User: The target is small ribosomal subunit protein uS17c from Ochrophyta: MAKKQRIGVVVSDKAEKTVTVAIKIRYQHPKYLKTLTKIKKYLVHDENSSSKIGDIILIEETAPISKRKYWKIKEIISIYQELK

The starting nanobody is: DVQLVESGGGLVQPGGSLRLSCAASGRTFSNRLMGWFRQAPGKEREFVVAITRKGNTADAVSLEGRFTISRDNAKNTVYLQINSLRPEDTAVYYCASPGPYRRPVDDIEELFAYWGQGTLVTVSS

Predicted structure:
Amino acid sequence: MAKKQRIGVVVSDKAEKTVTVAIKIRYQHPKYLKTLTKIKKYLVHDENSSSKIGDIILIEETAPISKRKYWKIKEIISIYQELK
Amino acid sequence: DVQLVESGGGLVQPGGSLRLSCAASGRTFSNRLMGWFRQAPGKEREFVVAITRKGNTADAVSLEGRFTISRDNAKNTVYLQINSLRPEDTAVYYCASPGPYRRPVDDIEELFAYWGQGTLVTVSS
Repeated sequence: MAKKQRIGVVVSDKAEKTVTVAIKIRYQHPKYLKTLTKIKKYLVHDENSSSKIGDIILIEETAPISKRKYWKIKEIISIYQELK
Repeated sequence: DVQLVESGGGLVQPGGSLRLSCAASGRTFSNRLMGWFRQAPGKEREFVVAITRKGNTADAVSLEGRFTISRDNAKNTVYLQINSLRPEDTAVYYCASPGPYRRPVDDIEELFAYWGQGTLVTVSS
């Protein structure tokens, strides 16, 4: 079975080996067909503490690492940095 | 400068499949993040799927399982395979590539600065 992969933004990196990743989800209002949004947050395992707030990362579904942690970092897509 | 040209759109019946292509020119796009977005009439443009420089792919949460992205770096081309088409998939589909600068973003769409003109997919009802 293919593992699910998602792209999101790191919004918290306070816990050791764990980051919180936010993903904006768009959905359609069932009656008026209007597009709505909500933000879903994921606890993501970061074994090497390699990502920071603002980074864009690809996360991959994995076997539960803990009760609430089912995702790991698969790829860091963009590192937040100041423009020179 | 970067130019992205989508093709492959058209009229299809529900349950059908369609393969879209995005040819990039003006710069080498090997090893870049590439994405597909769509905009239905009267709605905001939404993320569909992306492929990273390493070949990893990620879907929009709401669209799981029906959209497959692939790339052919030798042809500088990205593909979108759409299966099990439904009338709500009717939209203009856009290929997109990230800009040269990074800034704080709240949404993956904000990473993308280069956009094609789009290709229309119409699913009959």

Where do they meet?

Reply: Mostly along the target's strands, where hydrophobic Ile7, Ile56 and Ile77 lie between basic Lys24 and Arg26 and acidic Glu75. All three binder CDRs and some framework residues take part. Numbering is sequential along each chain, not by an antibody scheme. Every structure and outcome here is a computed prediction, untested by experiment.

User: Call the best design so far the parent. True or false: p.Thr28Gly with p.Arg102Asp changes its predicted binding very little.

Reply: True, so the parent stays. In CDR3, Asp102 gains a hydrogen bond to target Tyr80, but through its backbone, which needs no particular side chain. Binder position 28 has no lasting contact either way.

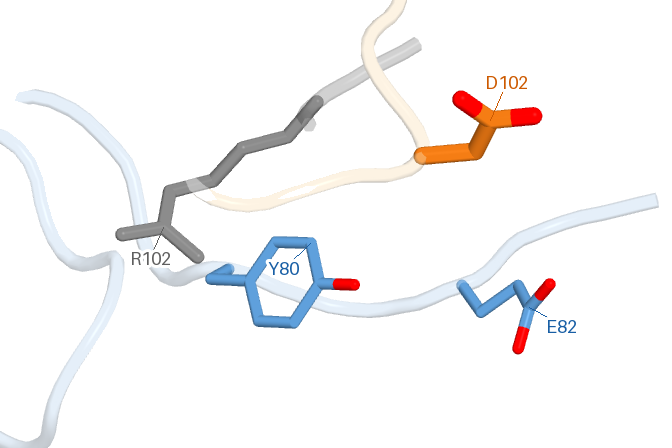
The p.Arg102Asp swap beside target Tyr80 and Glu82, old binder overlaid on the new pose, with the old side chain gray, the new orange and target residues blue. In every panel, a dashed line is a polar contact in that particular model; the discussion ignores those that don't recur across predictions.

User: Assess whether p.Thr52Arg with p.Asn56Ile damages binding.

Reply: It does; predicted binding suffers badly. In the parent's CDR2, Thr52 and Asn56 both hydrogen-bond to target Glu75. The candidate cannot be placed reliably, but isoleucine's side chain cannot make that bond, and arginine may be too long.

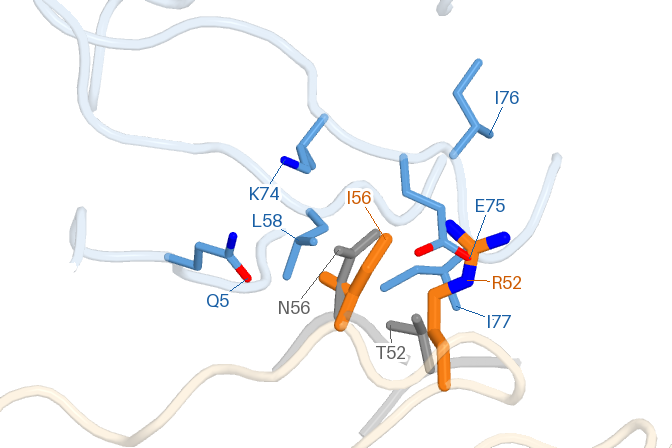
The p.Thr52Arg and p.Asn56Ile swaps on the parent's pose, near target Glu75 and Ile77.

User: Do p.Leu33Phe, p.Asp59Tyr, p.Arg102Tyr and p.Asp107Tyr together strengthen or weaken binding?

Reply: They are predicted to weaken it. The parent's Leu33 rests on target Ile77, and its Asp107 forms salt bridges with target Lys24 and Arg26. Four new aromatic rings may crowd the interface, though the pose is too uncertain to tell.

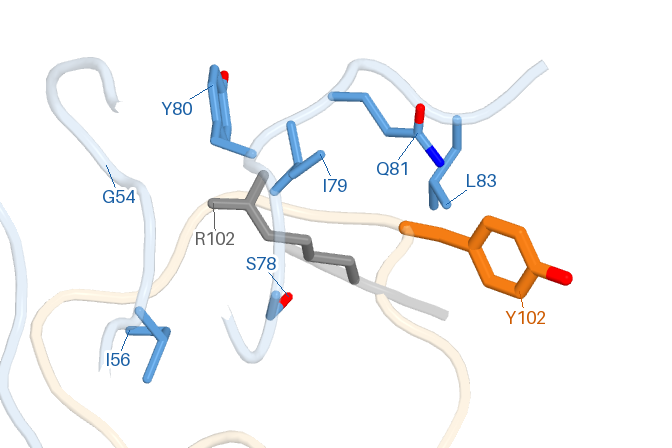
The p.Arg102Tyr swap on the parent's pose, near target Tyr80 and Leu83.

User: True or false: p.Pro104Ile, p.Val105Pro and p.Ile108Val make little difference.

Reply: False; predicted binding improves, and this becomes the parent. Ile104 keeps proline's contact with target Tyr80 and adds Ile53 and Gly54. Pro105 settles on target Val9, which valine only grazed, while Val108 retains target Ile7. Broader nonpolar contact across CDR3 probably helps.

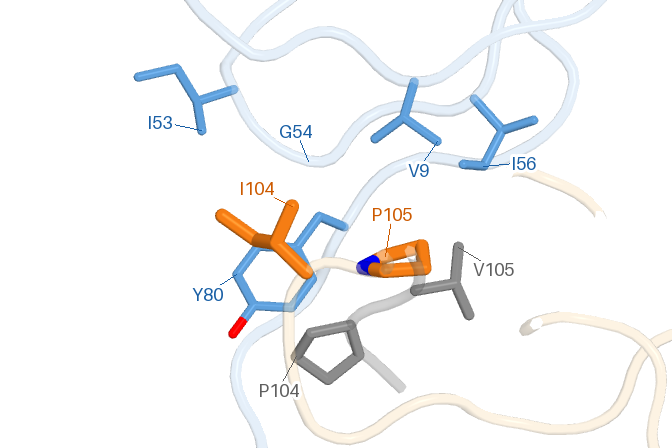
The p.Pro104Ile and p.Val105Pro swaps with target Val9, Ile53, Gly54 and Tyr80.

User: Assess whether p.Met34Ile with p.Asp107His harms binding.

Reply: It doesn't; predicted binding improves, and both swaps carry forward. His107 gives up aspartate's salt bridge to target Lys24 but still lies against that residue and adds Ile39. Binder Val108 now also reaches target Gly8, Val9 and Ile56. Packing may outweigh charge here, although binder Ile34, off the interface, could contribute indirectly.

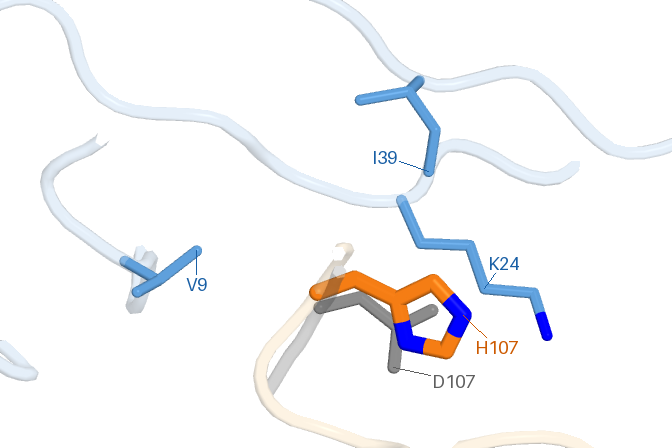
The p.Asp107His swap with target Val9, Lys24 and Ile39.

User: Should p.Phe29Thr, p.Asn56His and p.Ile104Ser strengthen or weaken binding?

Reply: They are predicted to weaken it greatly. His56 keeps the bond to target Glu75, and binder position 29 stays off the interface. Small, polar Ser104, however, loses isoleucine's packing on target Ile53, Gly54 and Tyr80, and binder Tyr101 loses its hydrogen bond to the Gly54 backbone. A loosened CDR3 is a plausible cause.

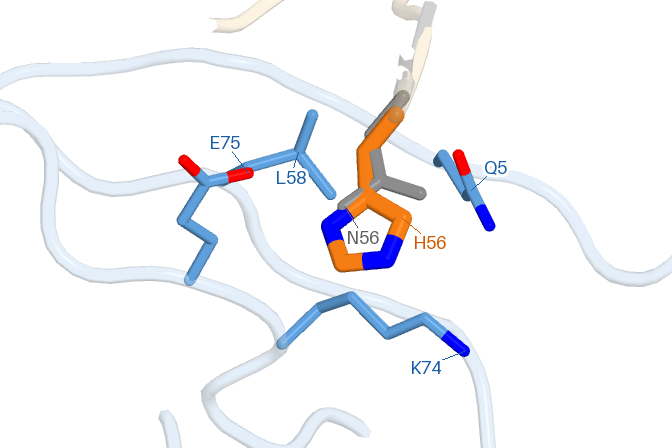
The p.Asn56His swap with target Leu58, Lys74 and Glu75.

User: True or false: p.Asn56Arg with p.His107Asp leaves binding much the same.

Reply: False; predicted binding deteriorates. Arg56 forms a salt bridge with target Glu75 but approaches positive Lys74, which may repel it. Asp107 regains its bridge to target Lys24 while losing Ile39, and binder Pro105 leaves target Val9. The new charge pairs apparently cannot compensate.

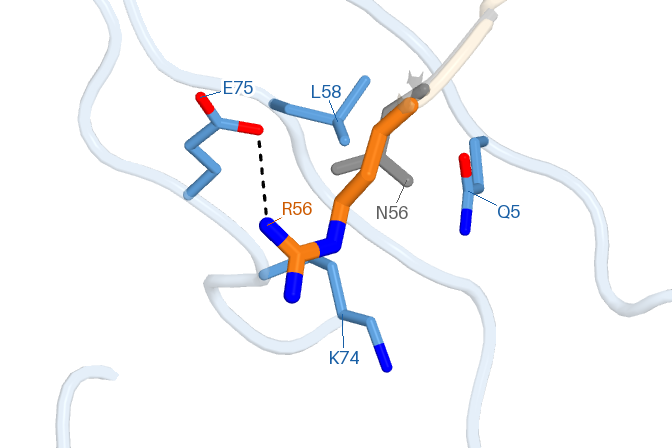
The p.Asn56Arg swap with target Lys74 and Glu75.

User: Assess whether p.Leu33Val, p.Ile104Leu and p.Asp106Tyr damage binding.

Reply: They do; modelled binding suffers. Shorter Val33 keeps target Ile77 but loses Ile7, Leu104 loses target Gly54, and Tyr106 merely brushes target Val9. Binder Tyr101's bond to Gly54 also goes. Shape seems to matter even among similarly hydrophobic side chains.

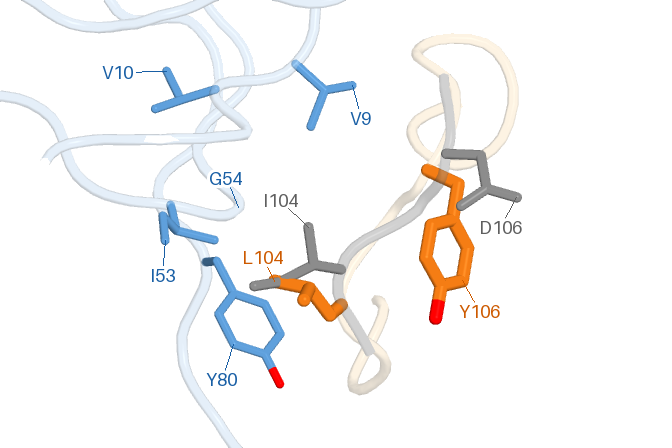
The p.Ile104Leu and p.Asp106Tyr swaps with target Val9, Ile53 and Tyr80.

User: Is p.Ala50Leu with p.His107Ser predicted to strengthen or weaken binding?

Reply: Predicted to weaken it sharply, leaving no dependable pose. Serine is probably too small to replace histidine against target Lys24 and Ile39, and leucine may not fit where binder Ala50 skims target Ile7.

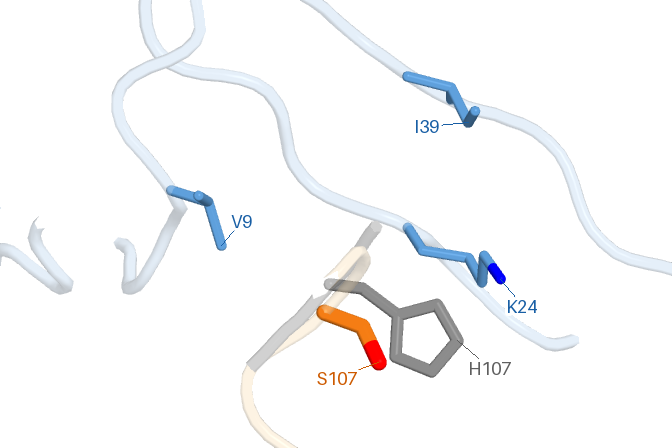
The p.His107Ser swap with target Lys24 and Ile39.

User: True or false: p.Lys54Tyr, p.Asn56Arg and p.Ala58Gly hardly affect binding.

Reply: False; predicted binding deteriorates severely. The parent's Lys54 and Asn56 both engage target Glu75, while its Ala58 meets target Arg6 and Ile7. Bulk around Glu75 may be the trouble, but the new contacts cannot be trusted.

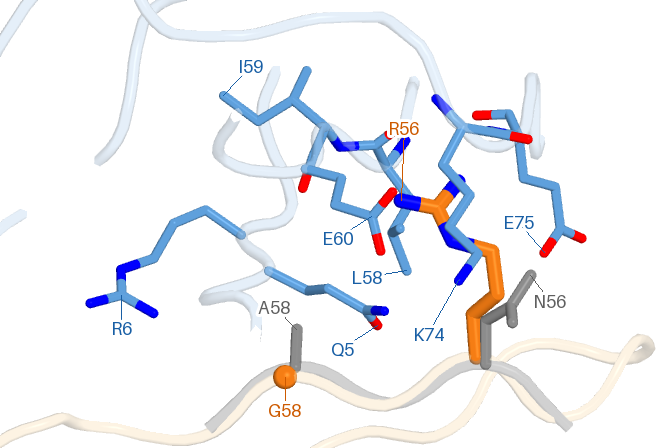
The p.Asn56Arg and p.Ala58Gly swaps on the parent's pose, near target Arg6, Lys74 and Glu75.

User: Assess whether p.Phe29Thr, p.Thr52Ser, p.Ile104Phe and p.Val108Tyr impair binding.

Reply: They do; predicted binding suffers heavily. Ser52 still bonds to target Glu75 but loses Ile77, and Phe104 scarcely reaches target Ile53. Tyr108 trades valine's packing for a hydrogen bond to the backbone of target Ile7 and contact with Ile23. The whole binder shifts, suggesting the rings are too large.

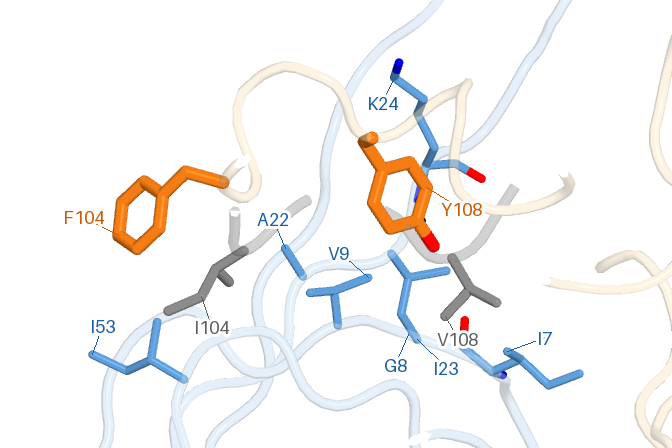
The p.Val108Tyr and p.Ile104Phe swaps near target Ile7, Ile23 and Ile53, old binder overlaid on the new pose.

User: Do p.Lys54Gly, p.Asp106Asn, p.Val108Thr and p.Leu111Arg strengthen or weaken binding?

Reply: They are expected to weaken it. Thr108 hydrogen-bonds to the backbone of target Val9, and Arg111 to target Gly54 and Ser78. Yet Thr108 loses valine's packing on target Val9 and Ile56, and binder position 54 loses target Glu75. The added bonds may not repay the cost of stripping water from polar groups.

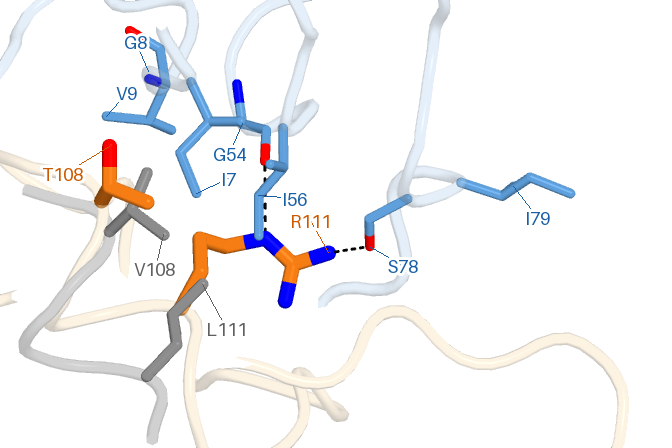
The p.Val108Thr and p.Leu111Arg swaps with target Val9, Gly54, Ile56 and Ser78.

User: True or false: p.Lys54Tyr with p.Asn56Tyr changes binding very little.

Reply: False; computed binding falls steeply, and no convincing pose emerges. Both original residues contact target Glu75, so two rings plausibly disrupt this polar patch, while also removing a positive charge beside the acid.

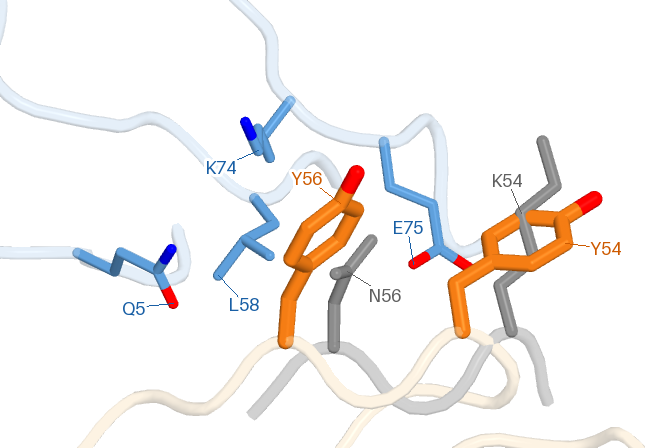
The p.Asn56Tyr and p.Lys54Tyr swaps with target Leu58, Lys74 and Glu75.

User: Assess whether p.Arg32Lys with p.Asp106Glu damages binding.

Reply: It doesn't; predicted binding is stable, and the parent stays. Both swaps preserve charge at peripheral positions: binder residue 32 has no persistent contact, and either acid at 106 only grazes target Ala22 and Ile39.

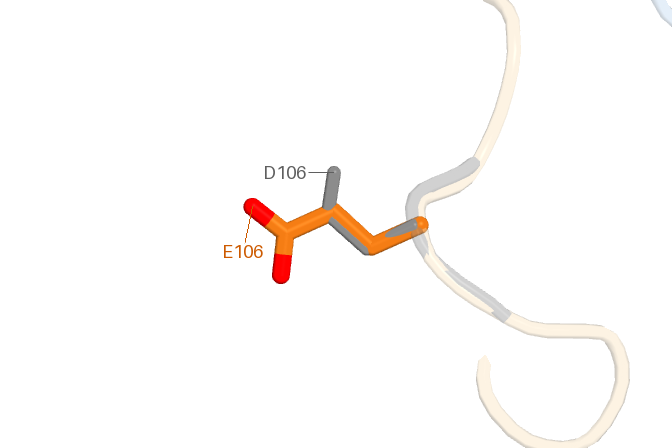
The p.Asp106Glu swap, with no target residue near enough to draw.

User: Should p.Asn56His, p.Tyr101Phe, p.Asp106Asn and p.Leu111Met strengthen or weaken binding?

Reply: They are predicted to weaken it. Phe101 lacks tyrosine's hydroxyl and loses the bond to target Gly54, though it gains Leu83. Met111 reaches target Val9 as binder Val108 lets go of it, and His56 still bonds to target Glu75. The lost hydroxyl may matter, but is not tested alone.

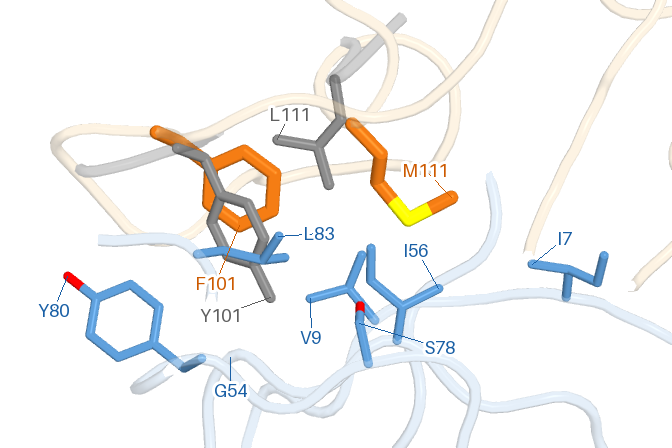
The p.Tyr101Phe and p.Leu111Met swaps with target Val9, Gly54 and Leu83.

User: True or false: p.Lys54Asn, p.Asp59Gln, p.Val108Phe and p.Glu109Gln have little effect.

Reply: False; predicted binding deteriorates greatly. Neutral Gln109 loses glutamate's salt bridges to target Lys24 and Arg26. Phe108 keeps only target Ile7 among valine's partners, and Asn54 hardly reaches target Glu75. These losses probably add up.

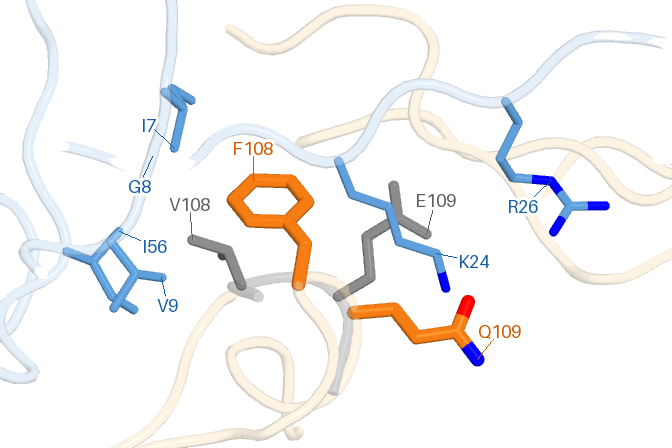
The p.Val108Phe and p.Glu109Gln swaps with target Ile7, Lys24 and Arg26.

User: Assess whether p.Leu33Gln, p.Arg102Thr and p.Arg103Pro hurt binding.

Reply: They do; predicted binding is far poorer, and the placement is uncertain. Polar glutamine seems ill suited to Leu33's seat on target Ile7 and Ile77. The other swaps could distort CDR3 where Arg102 meets target Tyr80 and Leu83.

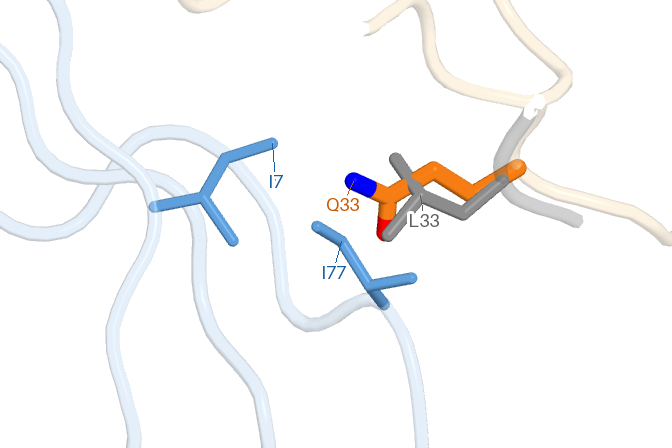
The p.Leu33Gln swap on the parent's pose, near target Ile7 and Ile77.

User: Do p.Leu33Glu, p.Tyr101Gln, p.Val108Pro and p.Glu109Gln strengthen or weaken binding?

Reply: They are predicted to weaken it drastically. With no reliable pose, the parent's contacts suggest why: Glu33 would put charge against target isoleucines, Gln101 removes the ring against target Tyr80, and Gln109 cannot form salt bridges.

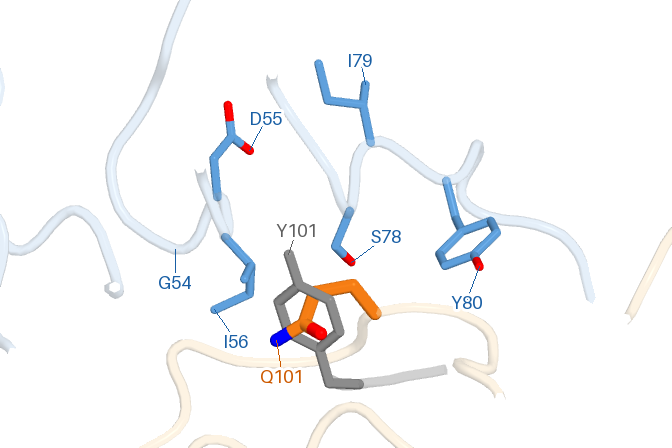
The p.Tyr101Gln swap with target Gly54, Ile56 and Tyr80.

User: True or false: p.Lys54Arg, p.Ala58Gly, p.Pro98Met and p.Leu111Val barely alter binding.

Reply: False; predicted binding improves, and all four are kept. Where Pro98 made no lasting contact, Met98 lies against target Ile56, Ile77 and Ser78. Binder Tyr101 also gains Ile56, and Arg54 keeps target Glu75. Binder Gly58, Val111 and Val108 all lose packing, so methionine's reach is an attractive explanation, though no candidate isolates it.

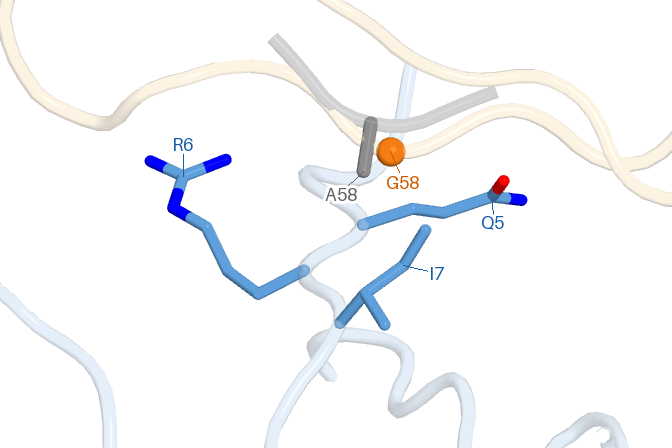
The p.Ala58Gly swap with target Gln5, Arg6 and Ile7.

User: Which design comes out best overall?

Reply: That candidate, predicted to bind far better than the start: DVQLVESGGGLVQPGGSLRLSCAASGRTFSNRLIGWFRQAPGKEREFVVAITRRGNTGDAVSLEGRFTISRDNAKNTVYLQINSLRPEDTAVYYCASMGPYRRIPDHVEEVFAYWGQGTLVTVSS

It carries p.Met34Ile, p.Lys54Arg, p.Ala58Gly, p.Pro98Met, p.Pro104Ile, p.Val105Pro, p.Asp107His, p.Ile108Val and p.Leu111Val, and its interface is modelled with confidence.

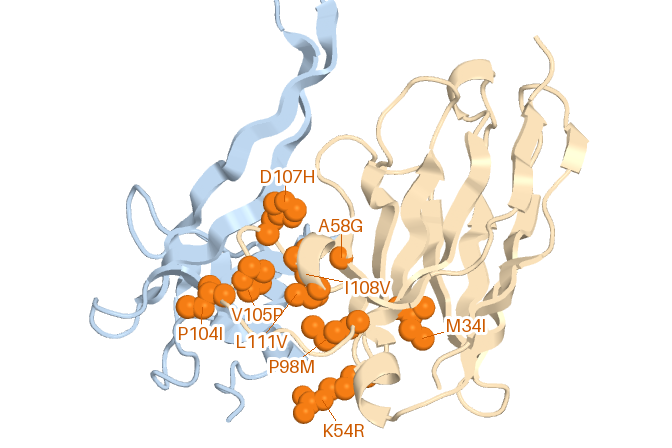
The final complex, target pale blue and binder pale orange, with side chains that differ from the start as orange spheres.

User: What does this target want from a binder?

Reply: The predictions favor closely fitted nonpolar side chains: Leu33 on target Ile7 and Ile77, Met98 on target Ile56 and Ile77, Ile104 on target Ile53 and Tyr80, Pro105 on target Val9, and compact Val108 on target Ile7. His107 is favored against target Lys24 and Ile39.

Around that packing, they favor small hydrogen-bonding Thr52 and Asn56 plus a basic residue at binder position 54 for target Glu75, Tyr101 for the backbone of target Gly54, and acidic Glu109 for target Lys24 and Arg26.

They disfavor candidates with polar residues at binder position 33, larger ones at 56, aromatic rings at 104 or 108, serine at 104 or 107, or no charge at 109. Since the swaps always come in groups, each of these preferences is an inference.